# Fitting a nanobody to Beggiatoa small protein A

A phenylalanine flanked by glycines is the landmark of this site on small protein A (TmRNA-binding) from Beggiatoa. The strands around it carry valines, isoleucines and a leucine, with charged residues nearby. Here a script tries swaps in a nanobody against that surface, each time starting from the best design so far, called the reference. Every structure and binding effect described is predicted by computer, and none is measured.

Target sequence: MIRHFFLTLVFMFGLTACGGSPINQANYDKIADDMPYSEVVKILGEPTRKDSSGINVGGFGLSGTEAEWEVEGIKINVVFVNDKVKIKNFKKQ

Starting nanobody: QVQLQESGGGLVQAGGSLRLSCTASGRTLNNYIMGWFRQAPGKDREFVAAIFWSRGSTDNAGSVKGRFTISRDNAKNTVYLQMNSLKPEDTAVYYCAAQRLLPGSISGGPVYWGQGTQVTVSS

The two are predicted to dock like this:
């Protein structure tokens, strides 16, 4: 009984990404100020692009990470300083 | 296009406190980083503290962490630097700075500077 049910569930649901991309307005709104990078990745998934090597946070000389999540029609940018969200931006075409 | 006016500098005894203010005019401060730098005689200008205007999150230099607190008043377009437990080594001209940040660009806009306010900490 349990083995049969378990196998059926795995095949029916295990590989489906039902509900589309996590890169959307609702998930963007969940990103809080000072949220750690790892928590943002739990919400949005791995970024499309990430740059930590050359980013200055303005002319203030603060080192940080900018990460970008992009799907067709939607782009989310987040800037992190000391592993914490400082700036977020949502763009929809 | 942003004008910055510092105030609140002066002479204070070691262990004392002082609050600096910097008022911005000319633009709405959405998407700006604002903060404080300082320059002691014969030394390079150094970062002290910053605040990201839209959400109020902050960052402090290690040398002042725990002693200095940056904050803002949205209604007055003013950033503050509360300086506690002052040391002679904190003696410097303190400059307010502001810059508009553009997500997706590593350059940002131009940096605007105030004229500076002198802080002198006597031993």

Numbering runs sequentially along each chain, without an antibody scheme. In the starting model, the target's Phe60 nestles among the binder's Ile33, Phe37, Phe47, Ala50, Ala97 and Gln99. The binder's CDR2 loop lies near the target's Asp33 and Lys86, while CDR3 reaches across the strands to Glu66.

## CDR2 and the polar edge

Trial 1 changes the binder's serine 57, which rests against the target's Lys86, to glutamine. The variant underperforms in silico and has no reliable bound pose. A longer side chain may be hard to fit beside the lysine.

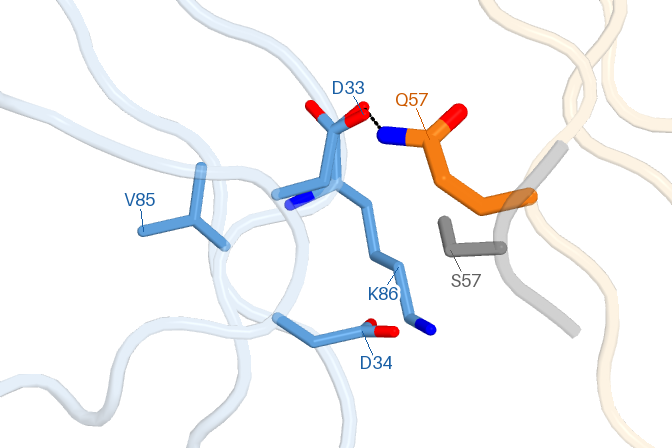
Serine 57 to glutamine, with the old side chain in gray, the new one in orange and target residues, including Asp33 and Lys86, in blue. In every panel, a dashed line is a polar contact in that particular model; only those that persist from model to model count as bonds in the text.

Trial 2 swaps arginine 55 to serine. The arginine touches the target's Asp33 and Lys88, close to the latter's matching positive charge. Predicted binding is about the same, so the reference stays. Ser55 still touches Asp33, and the binder's Ser57 gains hydrogen bonds to the target's Asp34 and Lys86, while binder Thr58 loses its backbone bond to that lysine. The gains and losses may cancel.

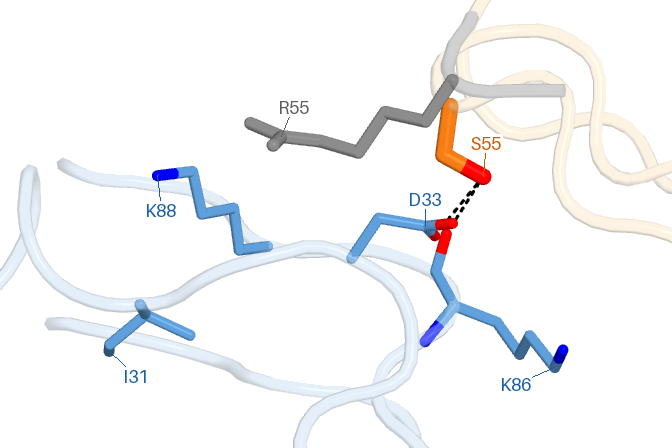
Arginine 55 to serine, beside the target's Asp33, Lys86 and Lys88.

In trial 3, aspartate 59 to tyrosine replaces a side chain that hydrogen-bonds to the target's Asn82. This is predicted to weaken binding, and the nanobody's placement becomes uncertain. Either the loss of that bond or the ring's bulk could be responsible.

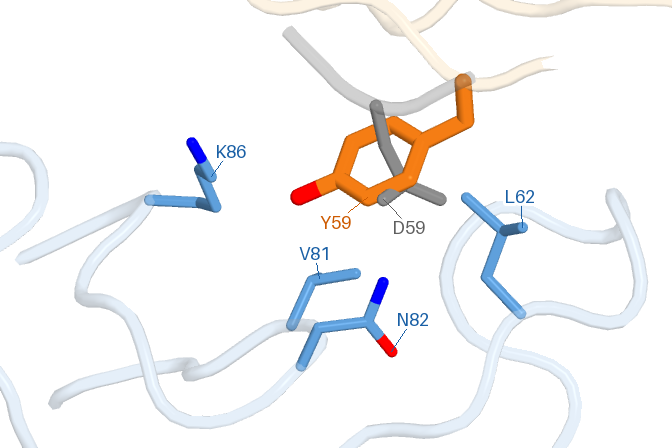
Aspartate 59 to tyrosine, near the target's Leu62, Val81 and Asn82.

## Where CDR2 and CDR3 cross the strands

Trial 4 pairs phenylalanine 52 to aspartate with proline 103 to tryptophan. The phenylalanine lies against the target's Val57, Lys86 and Ile87, and the proline against its Asn77 and Asn89. The pair underperforms in silico, leaving no dependable pose. A charge on a greasy surface and a large ring in a compact spot are both plausible liabilities.

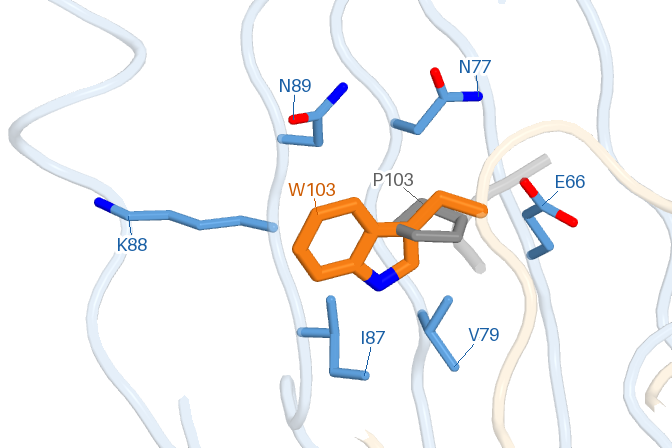
Proline 103 to tryptophan, with the target's Asn77, Ile87 and Asn89.

Trial 5 takes alanine 50 to lysine and aspartate 59 to tryptophan. The old residues meet the target's Phe60 and Asn82, respectively. Together the swaps are predicted to weaken binding, and no convincing complex emerges. Burying a lysine beside Phe60 could be costly, but a ring at position 59 has already fared poorly alone.

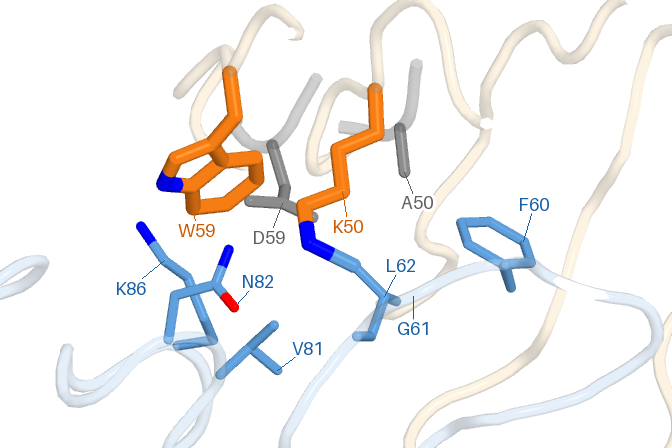
Alanine 50 to lysine and aspartate 59 to tryptophan, near the target's Phe60, Leu62 and Asn82.

Trial 6 changes only phenylalanine 52 to arginine, at its contact with the target's Val57, Lys86 and Ile87. It underperforms the reference in silico, with an unsettled pose. Arginine probably covers the nonpolar surface less well, and it brings positive charge toward the lysine.

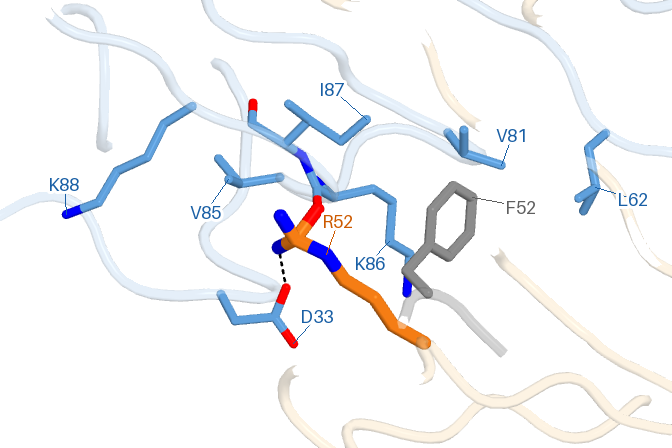
Phenylalanine 52 to arginine, among the target's Val81, Lys86 and Ile87.

Proline 103 to lysine, in trial 7, alters the residue touching the target's Asn77 and Asn89. The swap is predicted to weaken binding. There is no trustworthy pose to inspect, but proline restricts the backbone and may help hold CDR3 in shape.

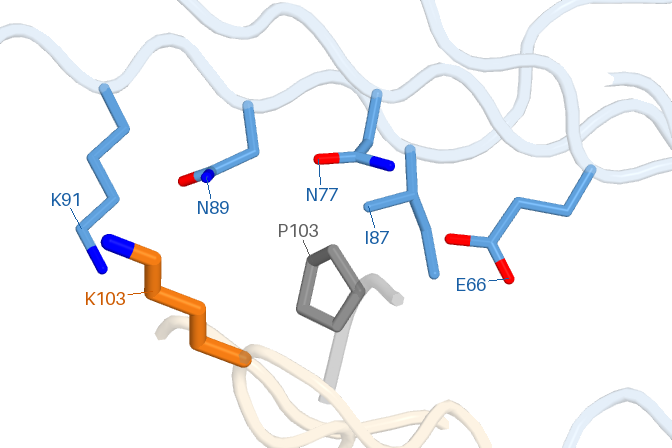
Proline 103 to lysine, with the variant laid onto the earlier pose near the target's Glu66, Asn77 and Asn89.

Trial 8 combines glutamine 99 to arginine with proline 103 to glycine. The glutamine touches the target's Gly58 and Phe60 and hydrogen-bonds to the backbone of Gly59, while the proline meets its Asn77 and Asn89. The design underperforms in silico and cannot be placed with confidence. Added charge, a looser loop or both might explain it.

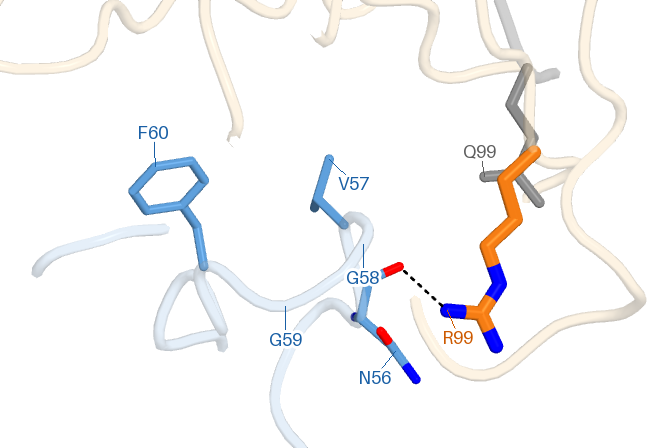
Glutamine 99 to arginine, beside the target's Gly58, Gly59 and Phe60.

Trial 9 swaps serine 57 to threonine and glycine 104 to tyrosine. The serine touches the target's Lys86, and the glycine's backbone hydrogen-bonds to the target's Glu66. Binding is predicted to weaken, with no clear arrangement of the chains. Both swaps add bulk where room may be scarce.

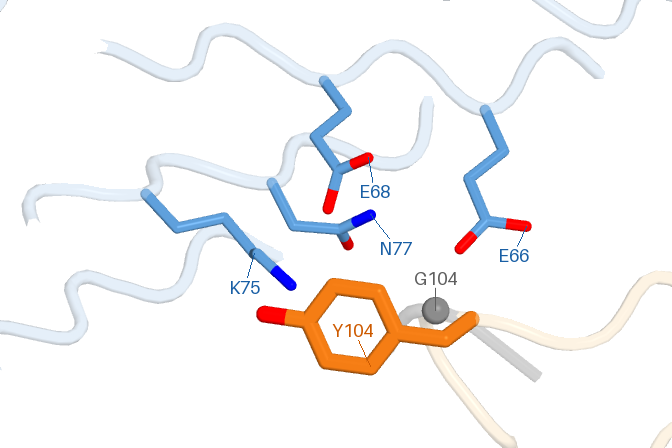
Glycine 104 to tyrosine, near the target's Glu66, Glu68 and Asn77.

## Around the target's Val57 and Phe60

Trial 10 changes glutamine 99 to tyrosine and leucine 102 to glutamine. Gln99 lies along the target's Gly58 to Phe60, whereas Leu102 has no lasting contact. This design outperforms the starting nanobody in silico and becomes the reference, carrying both swaps forward.

Tyr99 now leans on the target's Ile55 and Val57, and Gln102 finds no regular partner. Elsewhere, the binder's Asn31 reaches target Ile87, its Leu101 reaches target Val79, and its Ser57 hydrogen-bonds to target Lys86. Binder Phe47 leaves target Leu62, and binder Phe52 leaves target Val57 and Ile87. A ring against branched nonpolar side chains is a likely source of the gain, though the two swaps are never tested separately.

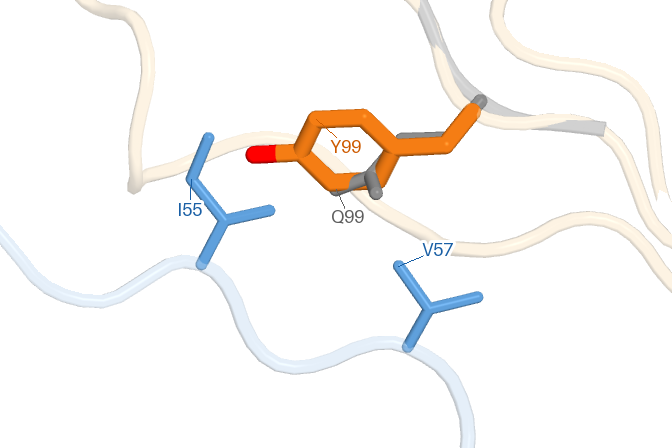
Glutamine 99 to tyrosine, with the old binder laid onto the new pose beside the target's Ile55 and Val57.

Trial 11 swaps alanine 50 to phenylalanine. In the current reference, the alanine no longer touches the target consistently. The swap is predicted to strengthen binding and joins the reference. Phe50 reaches the target's Val57, Phe60 and Leu62, probably filling a hydrophobic gap that a methyl group cannot span. The earlier lysine offered length here too, but with a charge at its tip.

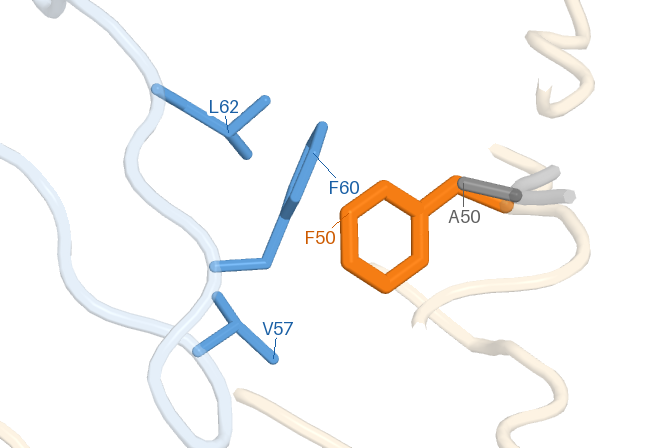
Alanine 50 to phenylalanine, with the target's Val57, Phe60 and Leu62.

## CDR3 along the sheet

Trial 12 joins serine 57 to threonine with isoleucine 106 to aspartate. The serine hydrogen-bonds to the target's Lys86, and the isoleucine now covers the target's Gly64, Thr65, Glu66 and Val79. The variant underperforms by a wide margin in silico and lacks a credible pose. Aspartate would replace a greasy contact with negative charge near Glu66, although the threonine may share the blame.

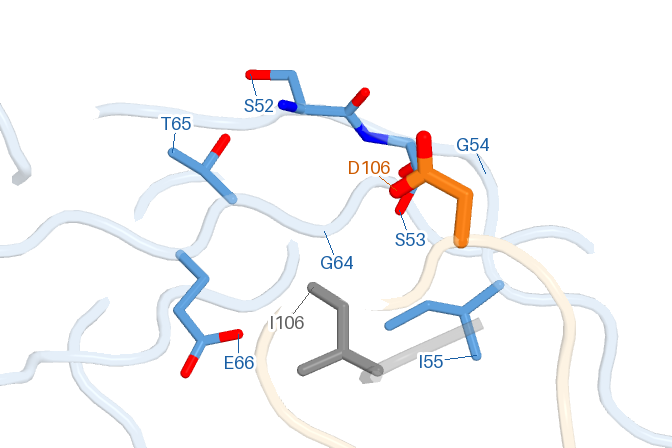
Isoleucine 106 to aspartate, with the variant laid onto the earlier pose by the target's Gly64, Thr65 and Glu66.

In trial 13, the swap is proline 103 to histidine, at a position now resting on the target's Ile87. It is predicted to weaken binding greatly, and the model settles on no firm placement. As with lysine, losing proline's compact, rigid ring seems the likely cost.

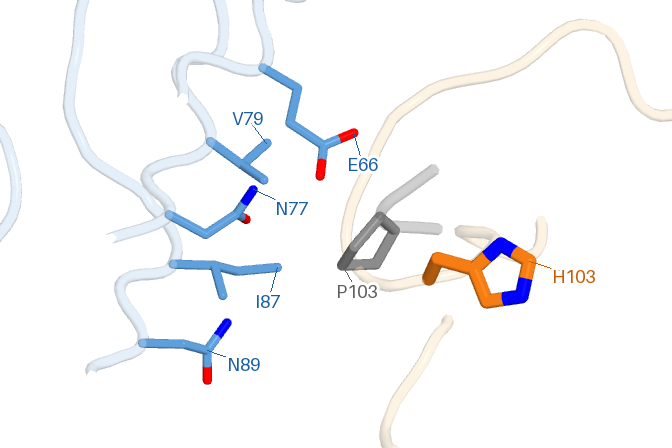
Proline 103 to histidine, near the target's Val79, Ile87 and Asn89.

## The loops around the target's Lys86

Trial 14 changes arginine 55 to tyrosine and serine 57 to valine. The arginine touches the target's Asp33, and the serine hydrogen-bonds to its Lys86. The combination underperforms in silico, and the nanobody adopts a different pose. Tyr55 meets the target's Glu66, Asn77 and Val79, with a hydrogen bond to Asn77, while Val57 of the binder meets the target's Val79, Lys86 and Ile87. These contacts apparently do not repay the loss of the previous arrangement.

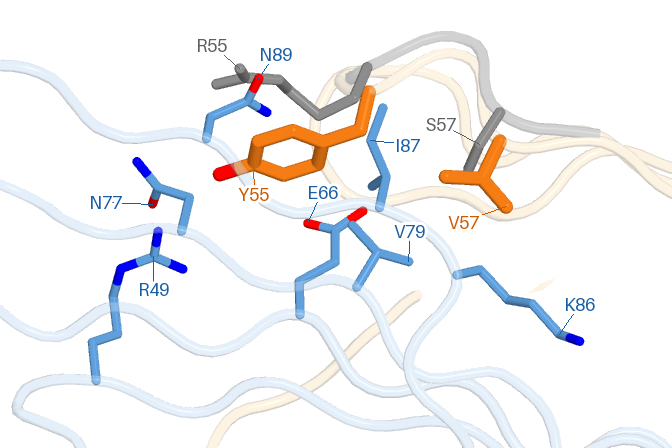
Arginine 55 to tyrosine and serine 57 to valine, with the old binder laid onto the new pose near the target's Asn77, Val79 and Lys86.

Trial 15 takes phenylalanine 52 to lysine and aspartate 59 to serine. The ring currently presses on the target's Val81 and Lys86, while the aspartate only grazes its Asn82. Binding is predicted to weaken sharply, with no reliable pose. This echoes arginine at position 52 and suggests that charge suits the spot poorly, though the serine's part is unknown.

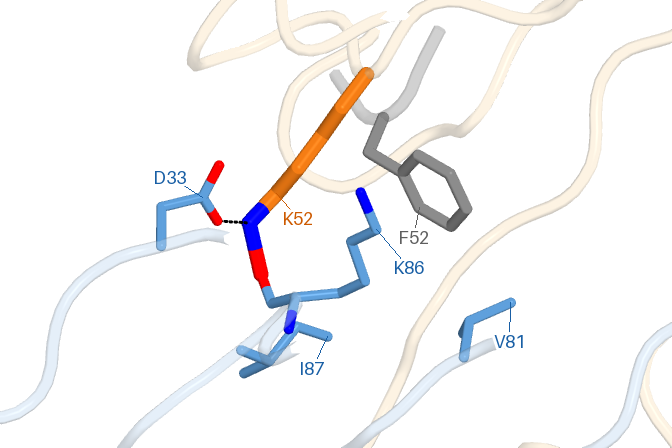
Phenylalanine 52 to lysine, beside the target's Val81, Lys86 and Ile87.

Trial 16 swaps isoleucine 33 to tyrosine and arginine 55 to asparagine. The isoleucine just brushes the target's Leu62, and the arginine touches the target's Asp33. The pair outperforms the reference in silico, and both swaps are kept.

Tyr33 reaches the target's Val81, and Asn55 keeps the contact with target Asp33. The binder's Leu101 gains target Lys86, while its Phe50 loses target Leu62 and its Phe52 loses target Val81. The tyrosine may cover the strands better, and asparagine removes a positive charge near the target's lysines. Serine at 55 made little difference earlier, which hints at the tyrosine without isolating it.

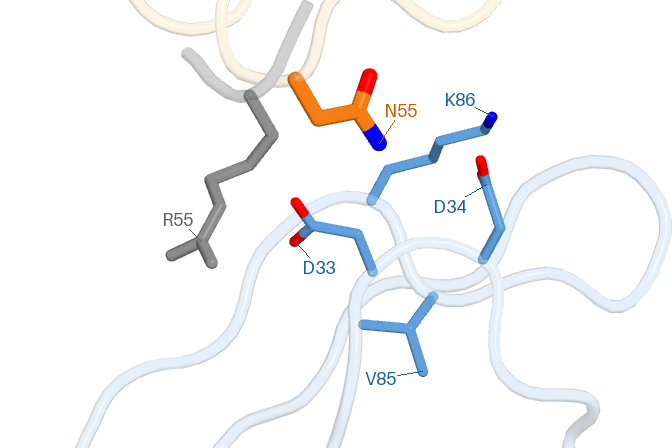
Arginine 55 to asparagine, near the target's Asp33, Asp34 and Lys86.

Trial 17 pairs asparagine 30 to serine with phenylalanine 52 to tryptophan. The asparagine has no persistent contact, and the phenylalanine touches the target's Lys86. The variant roughly ties in silico, so neither swap is kept. Ser30 remains unengaged, Trp52 touches the target's Lys86 and Ile87, and binder Asn55 loses target Asp33. Position 52 seems to tolerate another aromatic ring.

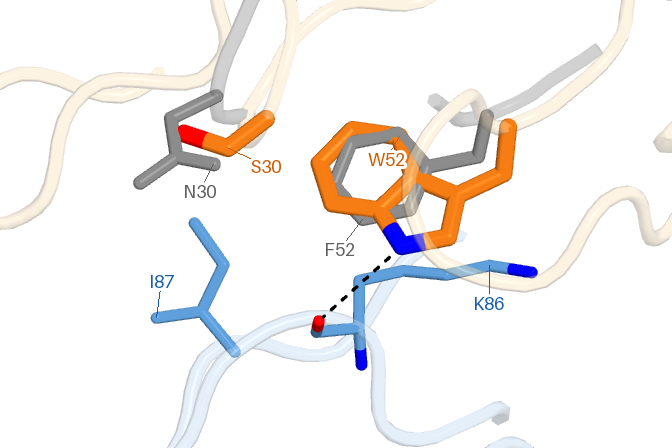
Phenylalanine 52 to tryptophan and asparagine 30 to serine, with the target's Lys86 and Ile87.

## Across the face, from the target's Ile55 to Ile87

Trial 18 changes phenylalanine 52 to aspartate and tyrosine 99 to tryptophan. The first ring lies on the target's Lys86, the second on its Ile55 and Val57. The design badly underperforms in silico, and its pose is unresolved. Aspartate might be expected to attract the lysine, but it gives up nonpolar surface, and tryptophan may be too large at 99.

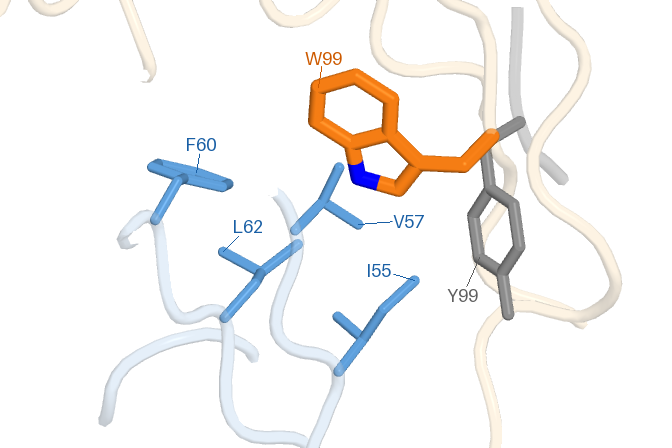
Tyrosine 99 to tryptophan, among the target's Ile55, Val57 and Phe60.

Trial 19 swaps asparagine 31 to arginine and glycine 104 to asparagine. Asn31 touches the target's Ile87, and Gly104 bonds through its backbone to the target's Glu66. The swaps are predicted to weaken binding substantially. In a shifted pose, Arg31 still touches Ile87, but Asn104 hydrogen-bonds to the target's Asn89 instead. The binder's Phe50 and Tyr99 lose target Val57, and its Leu101 lets go of target Val79. The lost hydrophobic packing probably outweighs the new bond, whichever swap causes the shift.

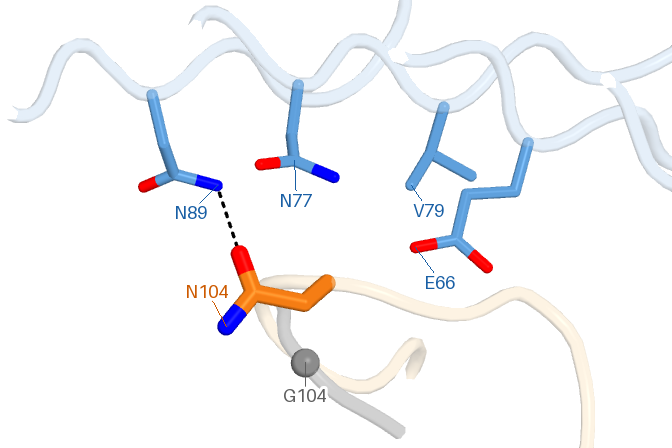
Glycine 104 to asparagine, with the old binder laid onto the new pose near the target's Glu66, Val79 and Asn89.

## The whole interface

The best design is the reference from trial 16, which far outperforms the starting nanobody in silico. It carries Tyr33, Phe50, Asn55, Tyr99 and Gln102, and its interface is predicted with confidence.

Final sequence: QVQLQESGGGLVQAGGSLRLSCTASGRTLNNYYMGWFRQAPGKDREFVAFIFWSNGSTDNAGSVKGRFTISRDNAKNTVYLQMNSLKPEDTAVYYCAAYRLQPGSISGGPVYWGQGTQVTVSS

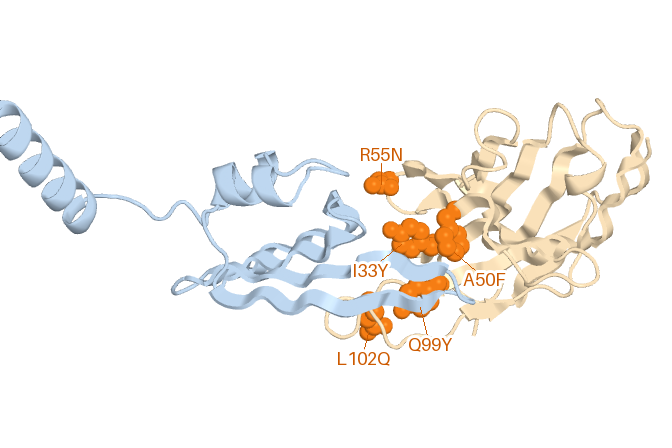
The final complex, with the target in pale blue, the binder in pale orange and side chains that differ from the start as orange spheres.

The predictions favor a binder that covers this target's nonpolar strands with aromatic rings. Binder Phe37, Phe47 and Phe50 gather around target Phe60, with Phe37 and Phe50 also reaching target Val57. Tyr99 lies on the target's Ile55 and Val57, and Tyr33 on its Val81. Among the swaps kept, only phenylalanine at 50 has its benefit shown alone.

In CDR3, the favored design keeps hydrophobic Leu101, Pro103 and Ile106 around the target's Val79, with glycine at 104 offering its backbone to target Glu66. Beside the target's Lys86, the predictions prefer an aromatic at binder position 52 and a small, hydrogen-bonding serine at 57, while 55 accepts smaller neutral polar residues.

They disfavor charge at 52, replacement of Pro103, and added bulk at 57 or 59. Charge at 50, 99 or 106 and a side chain at 104 also look risky, although that evidence comes only from paired swaps.